# Designing an antibody Fv against the minor tail protein

Target, the minor tail protein: MAEGWTKDPGAKLDYHFDWIRWLEAGESITTSTFEVTAGLTVENTENVATNTTVWLSGGQRGQAYTITNRVVTSAGRIDERSAILRVRDR

Starting Fv, with heavy (H:) and light (L:) chains each numbered sequentially: VH: EVQLVQSGAEVKKPGSSVKVSCKASGGIFRNYVISWVRQAPGQGLEWMGGYIPIVEFPNYAQKFQGRVTITADESTSTAYMELSSLRSEDTAVYYCARAEVEEYDGIVFEGYTLDYWGQGTLVTVSS VL: DIQMTQSPSSLSASVGDRVTITCRASQSVHKFLNWYQQKPGKAPKLLIYDISSLQSGVPSRFSGSGSGTDFTLTISSLQPEDFATYYCQQSRGFTITFGQGTKLEIK

In silico complex, binder last:
Amino acid sequence: MAEGWTKDPGAKLDYHFDWIRWLEAGESITTSTFEVTAGLTVENTENVATNTTVWLSGGQRGQAYTITNRVVTSAGRIDERSAILRVRDR
Amino acid sequence: EVQLVQSGAEVKKPGSSVKVSCKASGGIFRNYVISWVRQAPGQGLEWMGGYIPIVEFPNYAQKFQGRVTITADESTSTAYMELSSLRSEDTAVYYCARAEVEEYDGIVFEGYTLDYWGQGTLVTVSS
Amino acid sequence: DIQMTQSPSSLSASVGDRVTITCRASQSVHKFLNWYQQKPGKAPKLLIYDISSLQSGVPSRFSGSGSGTDFTLTISSLQPEDFATYYCQQSRGFTITFGQGTKLEIK
Repeated sequence: MAEGWTKDPGAKLDYHFDWIRWLEAGESITTSTFEVTAGLTVENTENVATNTTVWLSGGQRGQAYTITNRVVTSAGRIDERSAILRVRDR
Repeated sequence: EVQLVQSGAEVKKPGSSVKVSCKASGGIFRNYVISWVRQAPGQGLEWMGGYIPIVEFPNYAQKFQGRVTITADESTSTAYMELSSLRSEDTAVYYCARAEVEEYDGIVFEGYTLDYWGQGTLVTVSS
Repeated sequence: DIQMTQSPSSLSASVGDRVTITCRASQSVHKFLNWYQQKPGKAPKLLIYDISSLQSGVPSRFSGSGSGTDFTLTISSLQPEDFATYYCQQSRGFTITFGQGTKLEIK
């Protein structure tokens, strides 16, 4: 069984960050940027209310990559969250 | 309920290696981050490293890089920590501890809380 | 490396006292700050996670606060079973660092 994460090296995939637990009531995300470990490419990003999304491409099968999302909120706060992804066949 | 049971105490000579096991029960082992934390006599807690089975990702404290290897065997729900080139200052109680990871759509998020701990394994390094 | 510095390194207090222990990080750890209690001869026990959330089974006299780099553990009315060593811990970026510990003793 492919563990939790699977990504074909040539496929574009979208990944979601839910920020609700990190924000105050009524606070939303105004700016969202993503940095990734070399080997992955950020193709597009989006933020809606308390959620952010990144579209990624590339990566080598069997390699693990770090994804870091940095946001600016409607209250002027700056915050970051990181995640790990491993590229493999499904 | 999650339980972590470690292998027994060891006495080692300088220059040798030690491998401590940590068997988990309860919960889903693949969702655990198993960390290893040691405590020298009378001293504080020192994180050595951890392993995330879902993404097969080991991460080691800089101090131990090159001397520590942390692995896991999902079929037996057992994590292992091996420390090589032992010195007298490596005498300590070695704990395993787990965090359940936040995983969504194949990515594993940071922010580990060590909620269950093993009983500790005393490793004594003396000539 | 993110360094975690606890203050004080030890203190003496009486049952019923309000006790405050602080923890400072060398750089922001965001919300990734936890507190542990350790009694002699025992493994550490989680008290508070994510700055201020109480672990299940932890009495409400324990509370946590702070943000970014400066954090506080408070025991509002000290009980006999609270005499122990306390550690803060950060886990930003998949690494873990503990403070050096604060030993709380009976006066």

All structures and binding outcomes here are computed predictions, and none comes from an experiment.

## The middle of CDR-H3

Q: Would H:p.Ile107Asp be considered an affinity-maturing change?

A: No, predicted affinity erodes sharply. H:Ile107 nestles against target Tyr15, Ala83, Ile84 and Leu85, whereas the aspartate design cannot be placed reliably on the target. Burying a charge in this hydrophobic patch is probably costly. The starting Fv remains the parent, the best design so far, on which the next is built.

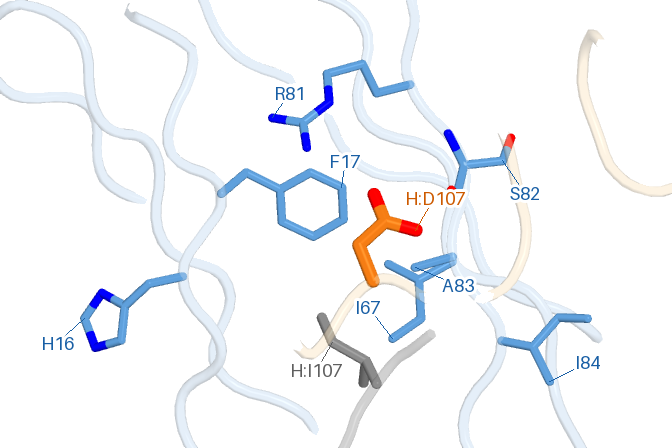
H:p.Ile107Asp laid onto the parent's pose, with the old side chain gray, the new one orange, and target residues including Phe17, Ala83 and Ile84 blue. Dashes in these pictures mark polar contacts in a single prediction; the text counts only contacts that most of the models share.

Q: Does binding get worse or better with H:p.Gly106Ile plus H:p.Ile107Asn?

A: Much worse, the prediction says, so the parent stays. H:Gly106 grazes target Trp5, Ile84 and Leu85, next to the patch H:Ile107 covers. With both replaced, no dependable binding arrangement emerges. Bulk in place of a flexible glycine, polarity in a greasy site, or both could be responsible.

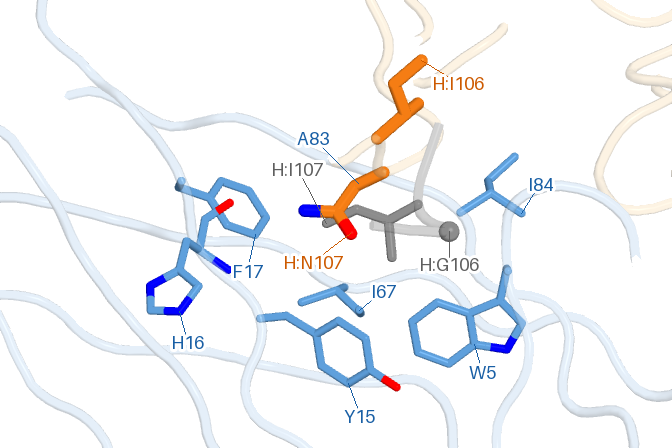
H:p.Gly106Ile and H:p.Ile107Asn laid onto the parent's pose, near target Trp5, Tyr15 and Ile84.

## CDR-H2 and CDR-L1

Q: With H:p.Ile54Val, does the binder become less sticky toward the target?

A: No, it is modelled as about equally sticky, and the parent stands. In CDR-H2, H:Ile54 makes a backbone hydrogen bond to target Arg88. Valine holds no lasting contact, and the H:Glu56 backbone bond to target Arg86 also disappears, suggesting that these bonds contribute little.

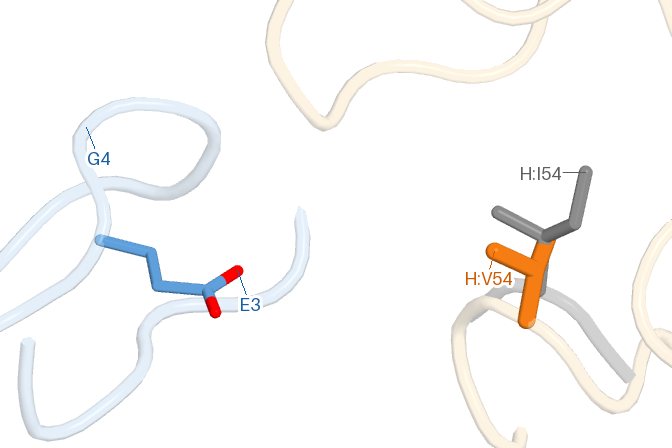
H:p.Ile54Val with target Glu3 and Gly4.

Q: Does L:p.Phe32Tyr damage binding to the target?

A: It doesn't; predicted binding improves. In CDR-L1, L:Phe32 only brushes target Trp22, while tyrosine rests against it. The substitution keeps the ring and adds a hydroxyl, and fuller aromatic contact plausibly explains the gain. This design becomes the parent.

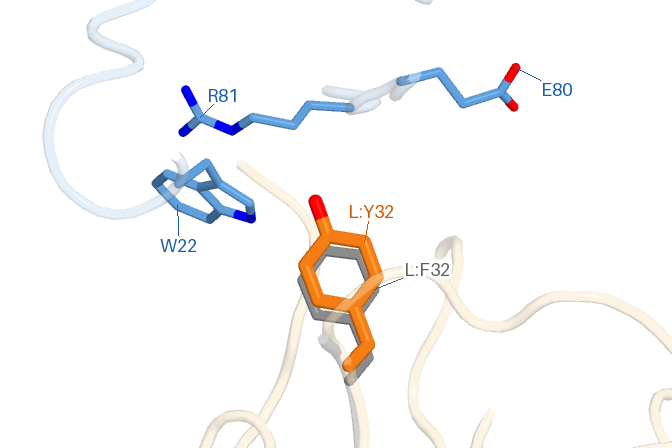
L:p.Phe32Tyr with target Trp22, Glu80 and Arg81.

## Along the target's strands

Q: Are H:p.Asp105Glu and L:p.His30Phe together expected to increase affinity?

A: No; a large decrease is expected, and neither is kept. H:Asp105 in CDR-H3 skims target Tyr15 and His16, but the longer glutamate approaches the like-charged target Asp18. L:His30 contacts and hydrogen-bonds to target Asp79; phenylalanine loses that bond and lies against target Arg70, Ile78, Asp79 and Glu80.

The binder also shifts. Among other changes, H:Glu110 nears target Glu80, and H:Glu102 loses its salt bridge to target Arg21. Repulsion may outweigh the added packing, though neither substitution can be blamed alone.

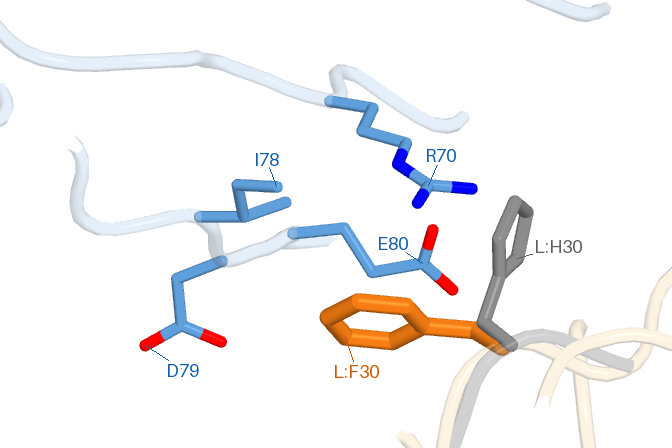
L:p.His30Phe with target Arg70, Ile78, Asp79 and Glu80, the parent laid onto the new pose.

Q: How would H:p.Glu110Asp change the interaction with the target?

A: It is predicted to strengthen it. This CDR-H3 position keeps its packing and hydrogen bonds with target Ser82, including the backbone pairing, but stops leaning on target Arg81. L:Tyr32 gains a hydrogen bond to the target Glu80 backbone, while L:His30 loses its bond to target Asp79. The shorter acid may let its neighbours settle better. This is the new parent.

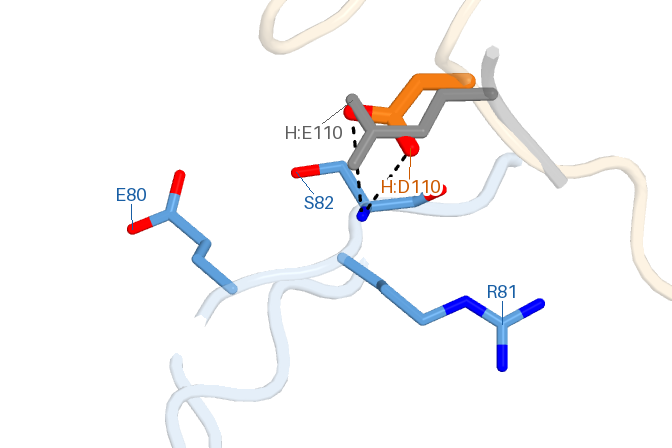
H:p.Glu110Asp with target Glu80, Arg81 and Ser82.

Q: Would H:p.Phe109Tyr count as affinity maturation?

A: No, computed affinity falls steeply, so the parent is unchanged. H:Phe109 in CDR-H3 sits against target Phe17, Arg81 and Ala83. Tyrosine trades the Arg81 contact for target His16 and hydrogen-bonds to its backbone. The binder moves, losing the H:Glu102 salt bridge to target Arg81 and the backbone bonds from H:Val55 and H:Glu56 to target Arg86. Accommodating the hydroxyl seems to cost more than its new bond repays.

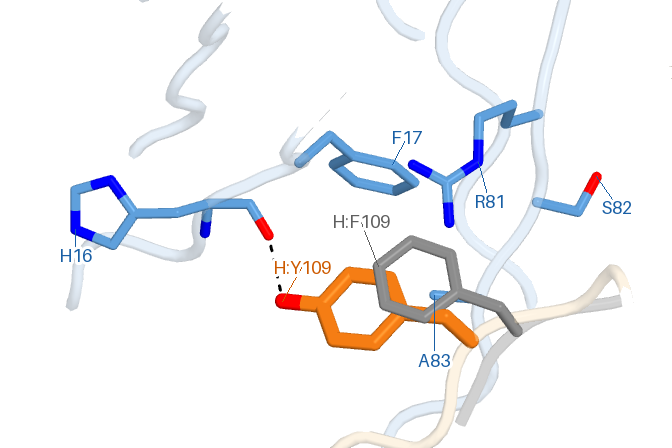
H:p.Phe109Tyr with target His16, Phe17, Arg81 and Ala83.

Q: Is binding worse or better with H:p.Val55Gln and H:p.Asp110Arg?

A: Far worse, by prediction, and both are dropped. H:Val55 in CDR-H2 contacts target Ile84 and Arg86, with a backbone bond to the latter, and H:Asp110 bonds to target Ser82. The new design has no trustworthy placement. Glutamine may suit the nonpolar contact poorly, or a long cation may be unwelcome near target Arg81; their effects cannot be separated.

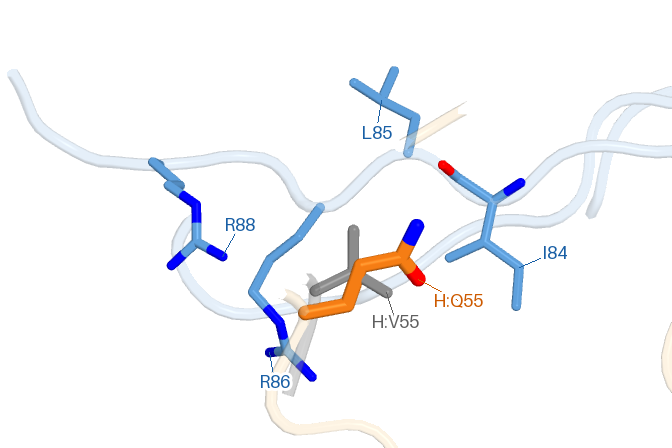
H:p.Val55Gln laid onto the parent's pose, near target Ile84, Leu85 and Arg86.

Q: With H:p.Tyr104Ala and H:p.Ile107Leu, does the binder become less sticky?

A: No, it is modelled as stickier. In CDR-H3, alanine gives up the hold of H:Tyr104 on target His16. H:Leu107 keeps isoleucine's contacts with target Tyr15, Ala83 and Leu85 and exchanges Ile84 for Phe17. Its different branching may fit the hydrophobic patch better, but the credit belongs to the pair. Both pass into the new parent.

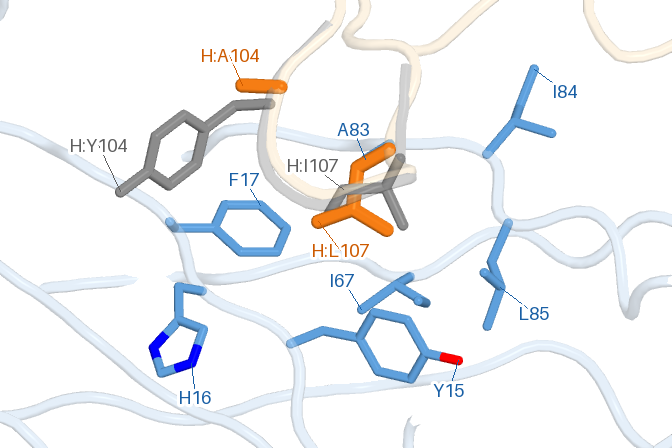
H:p.Tyr104Ala and H:p.Ile107Leu with target Tyr15, His16, Phe17 and Leu85.

Q: Do H:p.Asp105Ser and L:p.Phe94Thr together damage binding?

A: They do; predicted binding suffers badly, and the parent stays. In this parent, H:Asp105 forms a salt bridge with target Lys12 and lies against target His16, bonding to its backbone. Serine merely grazes target Tyr15 and His16. In CDR-L3, L:Phe94 covers target Ser82, Ala83 and Ile84, while the smaller threonine reaches only Ile84. Either loss could matter.

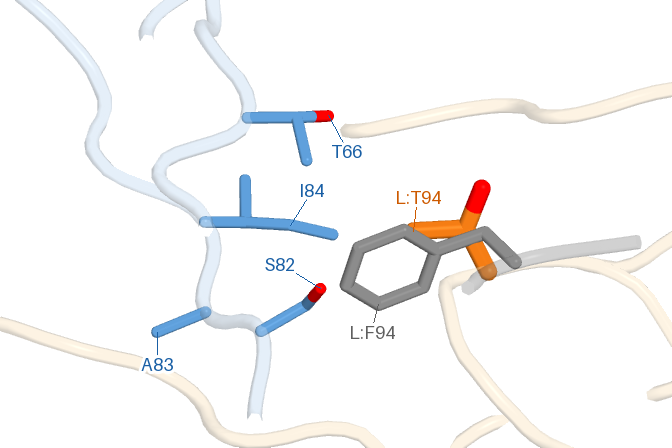
L:p.Phe94Thr with target Ser82, Ala83 and Ile84.

## Across the heavy and light chain loops

Q: Are H:p.Ile28Asn and H:p.Glu100Leu expected to increase affinity?

A: No; little change is expected, and neither is carried forward. These positions, in CDR-H1 and CDR-H3 respectively, make no persistent contact with the target before or after, which fits the flat result.

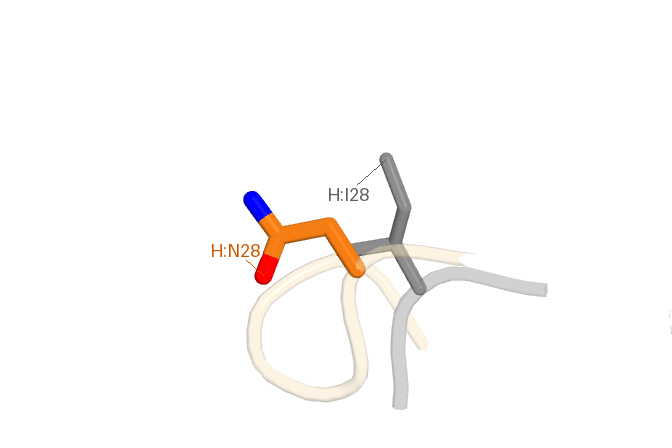
H:p.Ile28Asn, with no target residue close enough to be drawn.

Q: How would L:p.His30Tyr with L:p.Ile96Asn change the interaction?

A: It is predicted to stay about the same, so the parent is retained. L:His30 rests on target Asp79 and Glu80; tyrosine adds contact with target Ile78 and a hydrogen bond to target Arg70. Neither L:Ile96 in CDR-L3 nor its replacement engages the target steadily. The contacts do not explain why the additions bring no gain.

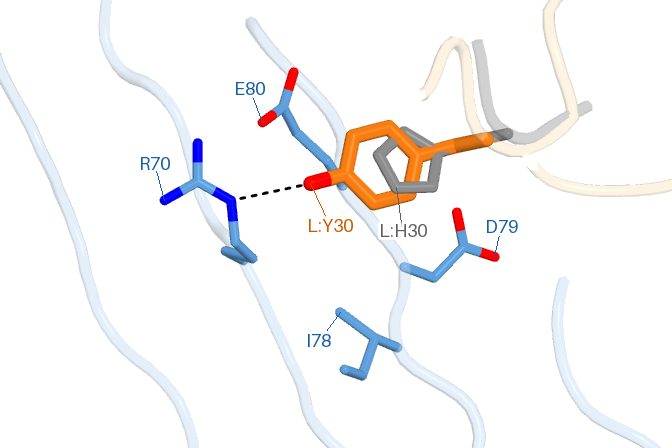
L:p.His30Tyr with target Arg70, Ile78, Asp79 and Glu80.

Q: Would H:p.Glu102Asp be considered affinity-maturing?

A: No, computed affinity stays roughly flat, and the parent keeps glutamate. H:Glu102 in CDR-H3 forms salt bridges with target Arg21 and Arg81, which the shorter aspartate does not sustain. Such bridges may yield little net benefit when water can solvate the charges instead.

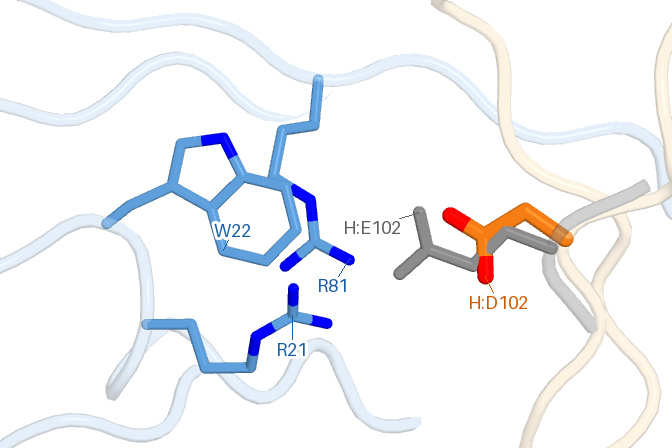
H:p.Glu102Asp with target Arg21, Trp22 and Arg81.

Q: Does binding get worse or better with H:p.Phe57Trp?

A: Most likely neither, according to the prediction. H:Phe57 in CDR-H2 leans on target Ile84, and tryptophan also reaches target Ala64. A like-charge approach between L:Arg92 and target Arg70 disappears too. There appears to be room for the larger ring but no reward, and the parent stands.

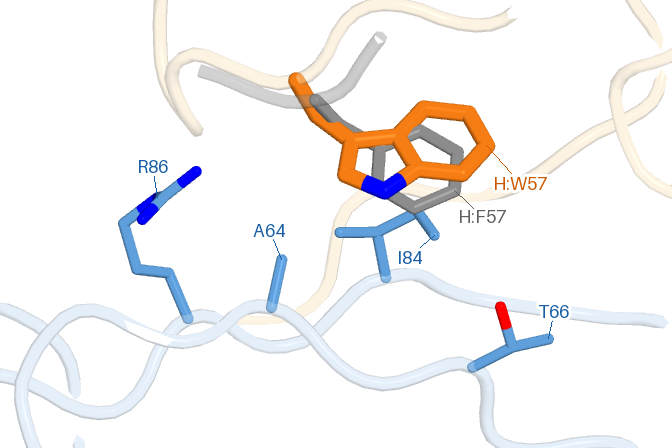
H:p.Phe57Trp with target Ala64, Thr66 and Ile84.

## CDR-H3 beside target Phe17

Q: With H:p.Leu107Phe, does the binder become less sticky?

A: Yes, far less sticky as modelled, so leucine stays. Phenylalanine retains the contacts with target Tyr15, Phe17, Ala83 and Leu85 and adds Ile67, so contacts alone do not explain the drop. The rigid ring may be too bulky for a site that accepts leucine and isoleucine.

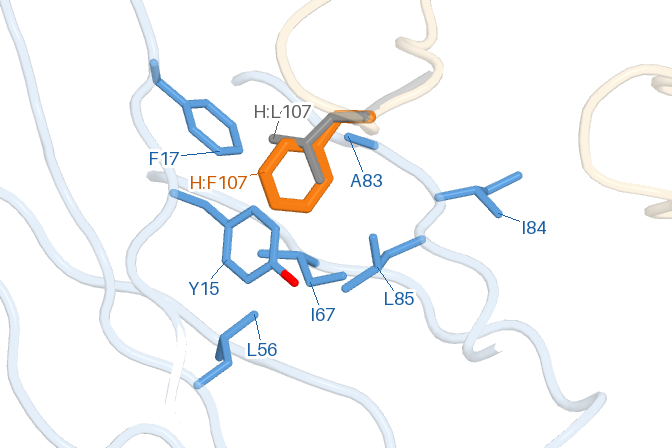
H:p.Leu107Phe with target Tyr15, Phe17, Ile67, Ala83 and Leu85.

Q: Does H:p.Phe109Gly damage binding to the target?

A: It does; predicted binding suffers severely, and the parent is kept. Without the ring that meets target Phe17, Arg81 and Ala83, no convincing complex is found. Glycine removes that packing and may also loosen the stretch of CDR-H3 that pairs with the target's strand.

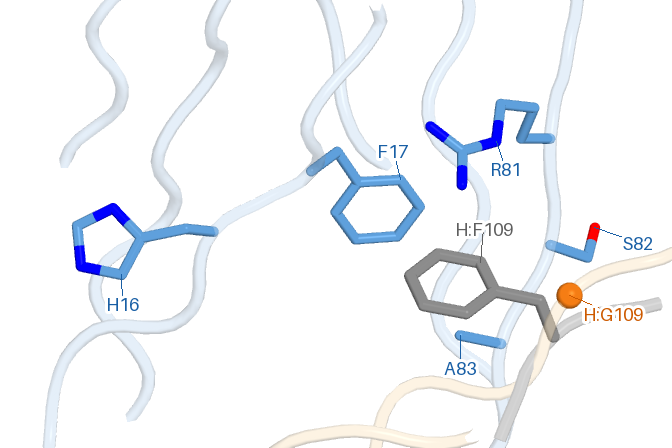
H:p.Phe109Gly laid onto the parent's pose, near target Phe17, Arg81 and Ala83.

## The whole interface

The best design overall carries L:p.Phe32Tyr, H:p.Glu110Asp, H:p.Tyr104Ala and H:p.Ile107Leu, and is predicted to bind far better than the starting Fv.

Its sequence: VH: EVQLVQSGAEVKKPGSSVKVSCKASGGIFRNYVISWVRQAPGQGLEWMGGYIPIVEFPNYAQKFQGRVTITADESTSTAYMELSSLRSEDTAVYYCARAEVEEADGLVFDGYTLDYWGQGTLVTVSS VL: DIQMTQSPSSLSASVGDRVTITCRASQSVHKYLNWYQQKPGKAPKLLIYDISSLQSGVPSRFSGSGSGTDFTLTISSLQPEDFATYYCQQSRGFTITFGQGTKLEIK

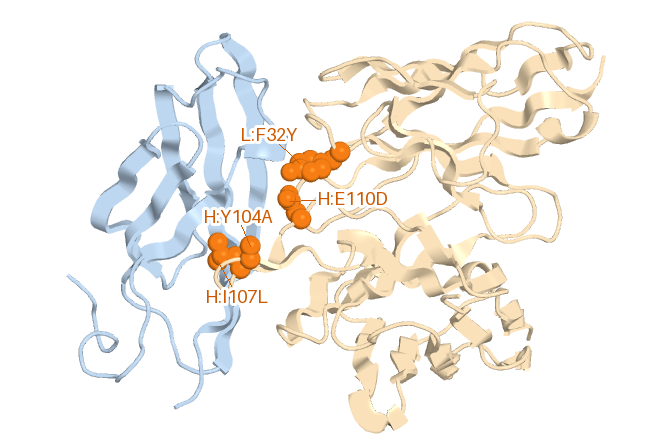
The final complex, with the target pale blue, the binder pale orange and side chains that differ from the start as orange spheres.

The predictions favor a CDR-H3 that pairs its backbone with the target's strand, H:Val108 with target Ile84 and H:Asp110 with target Ser82, while hydrophobic side chains cover the patch around target Phe17 and Ala83. They prefer a medium aliphatic residue at H:107, phenylalanine at H:109, aspartate over glutamate at H:110, and tyrosine over phenylalanine at L:32. H:Val55, H:Asp105, H:Gly106 and L:Phe94 look worth keeping, though each is changed only alongside another substitution.

They disfavor aspartate or phenylalanine at H:107 and tyrosine or glycine at H:109. Paired substitutions also cast doubt on asparagine at H:107, glutamate at H:105 and arginine at H:110. Conservative changes at H:54, H:57 and H:102 make little predicted difference, so a good fit along the strand appears to matter more than simply adding contacts.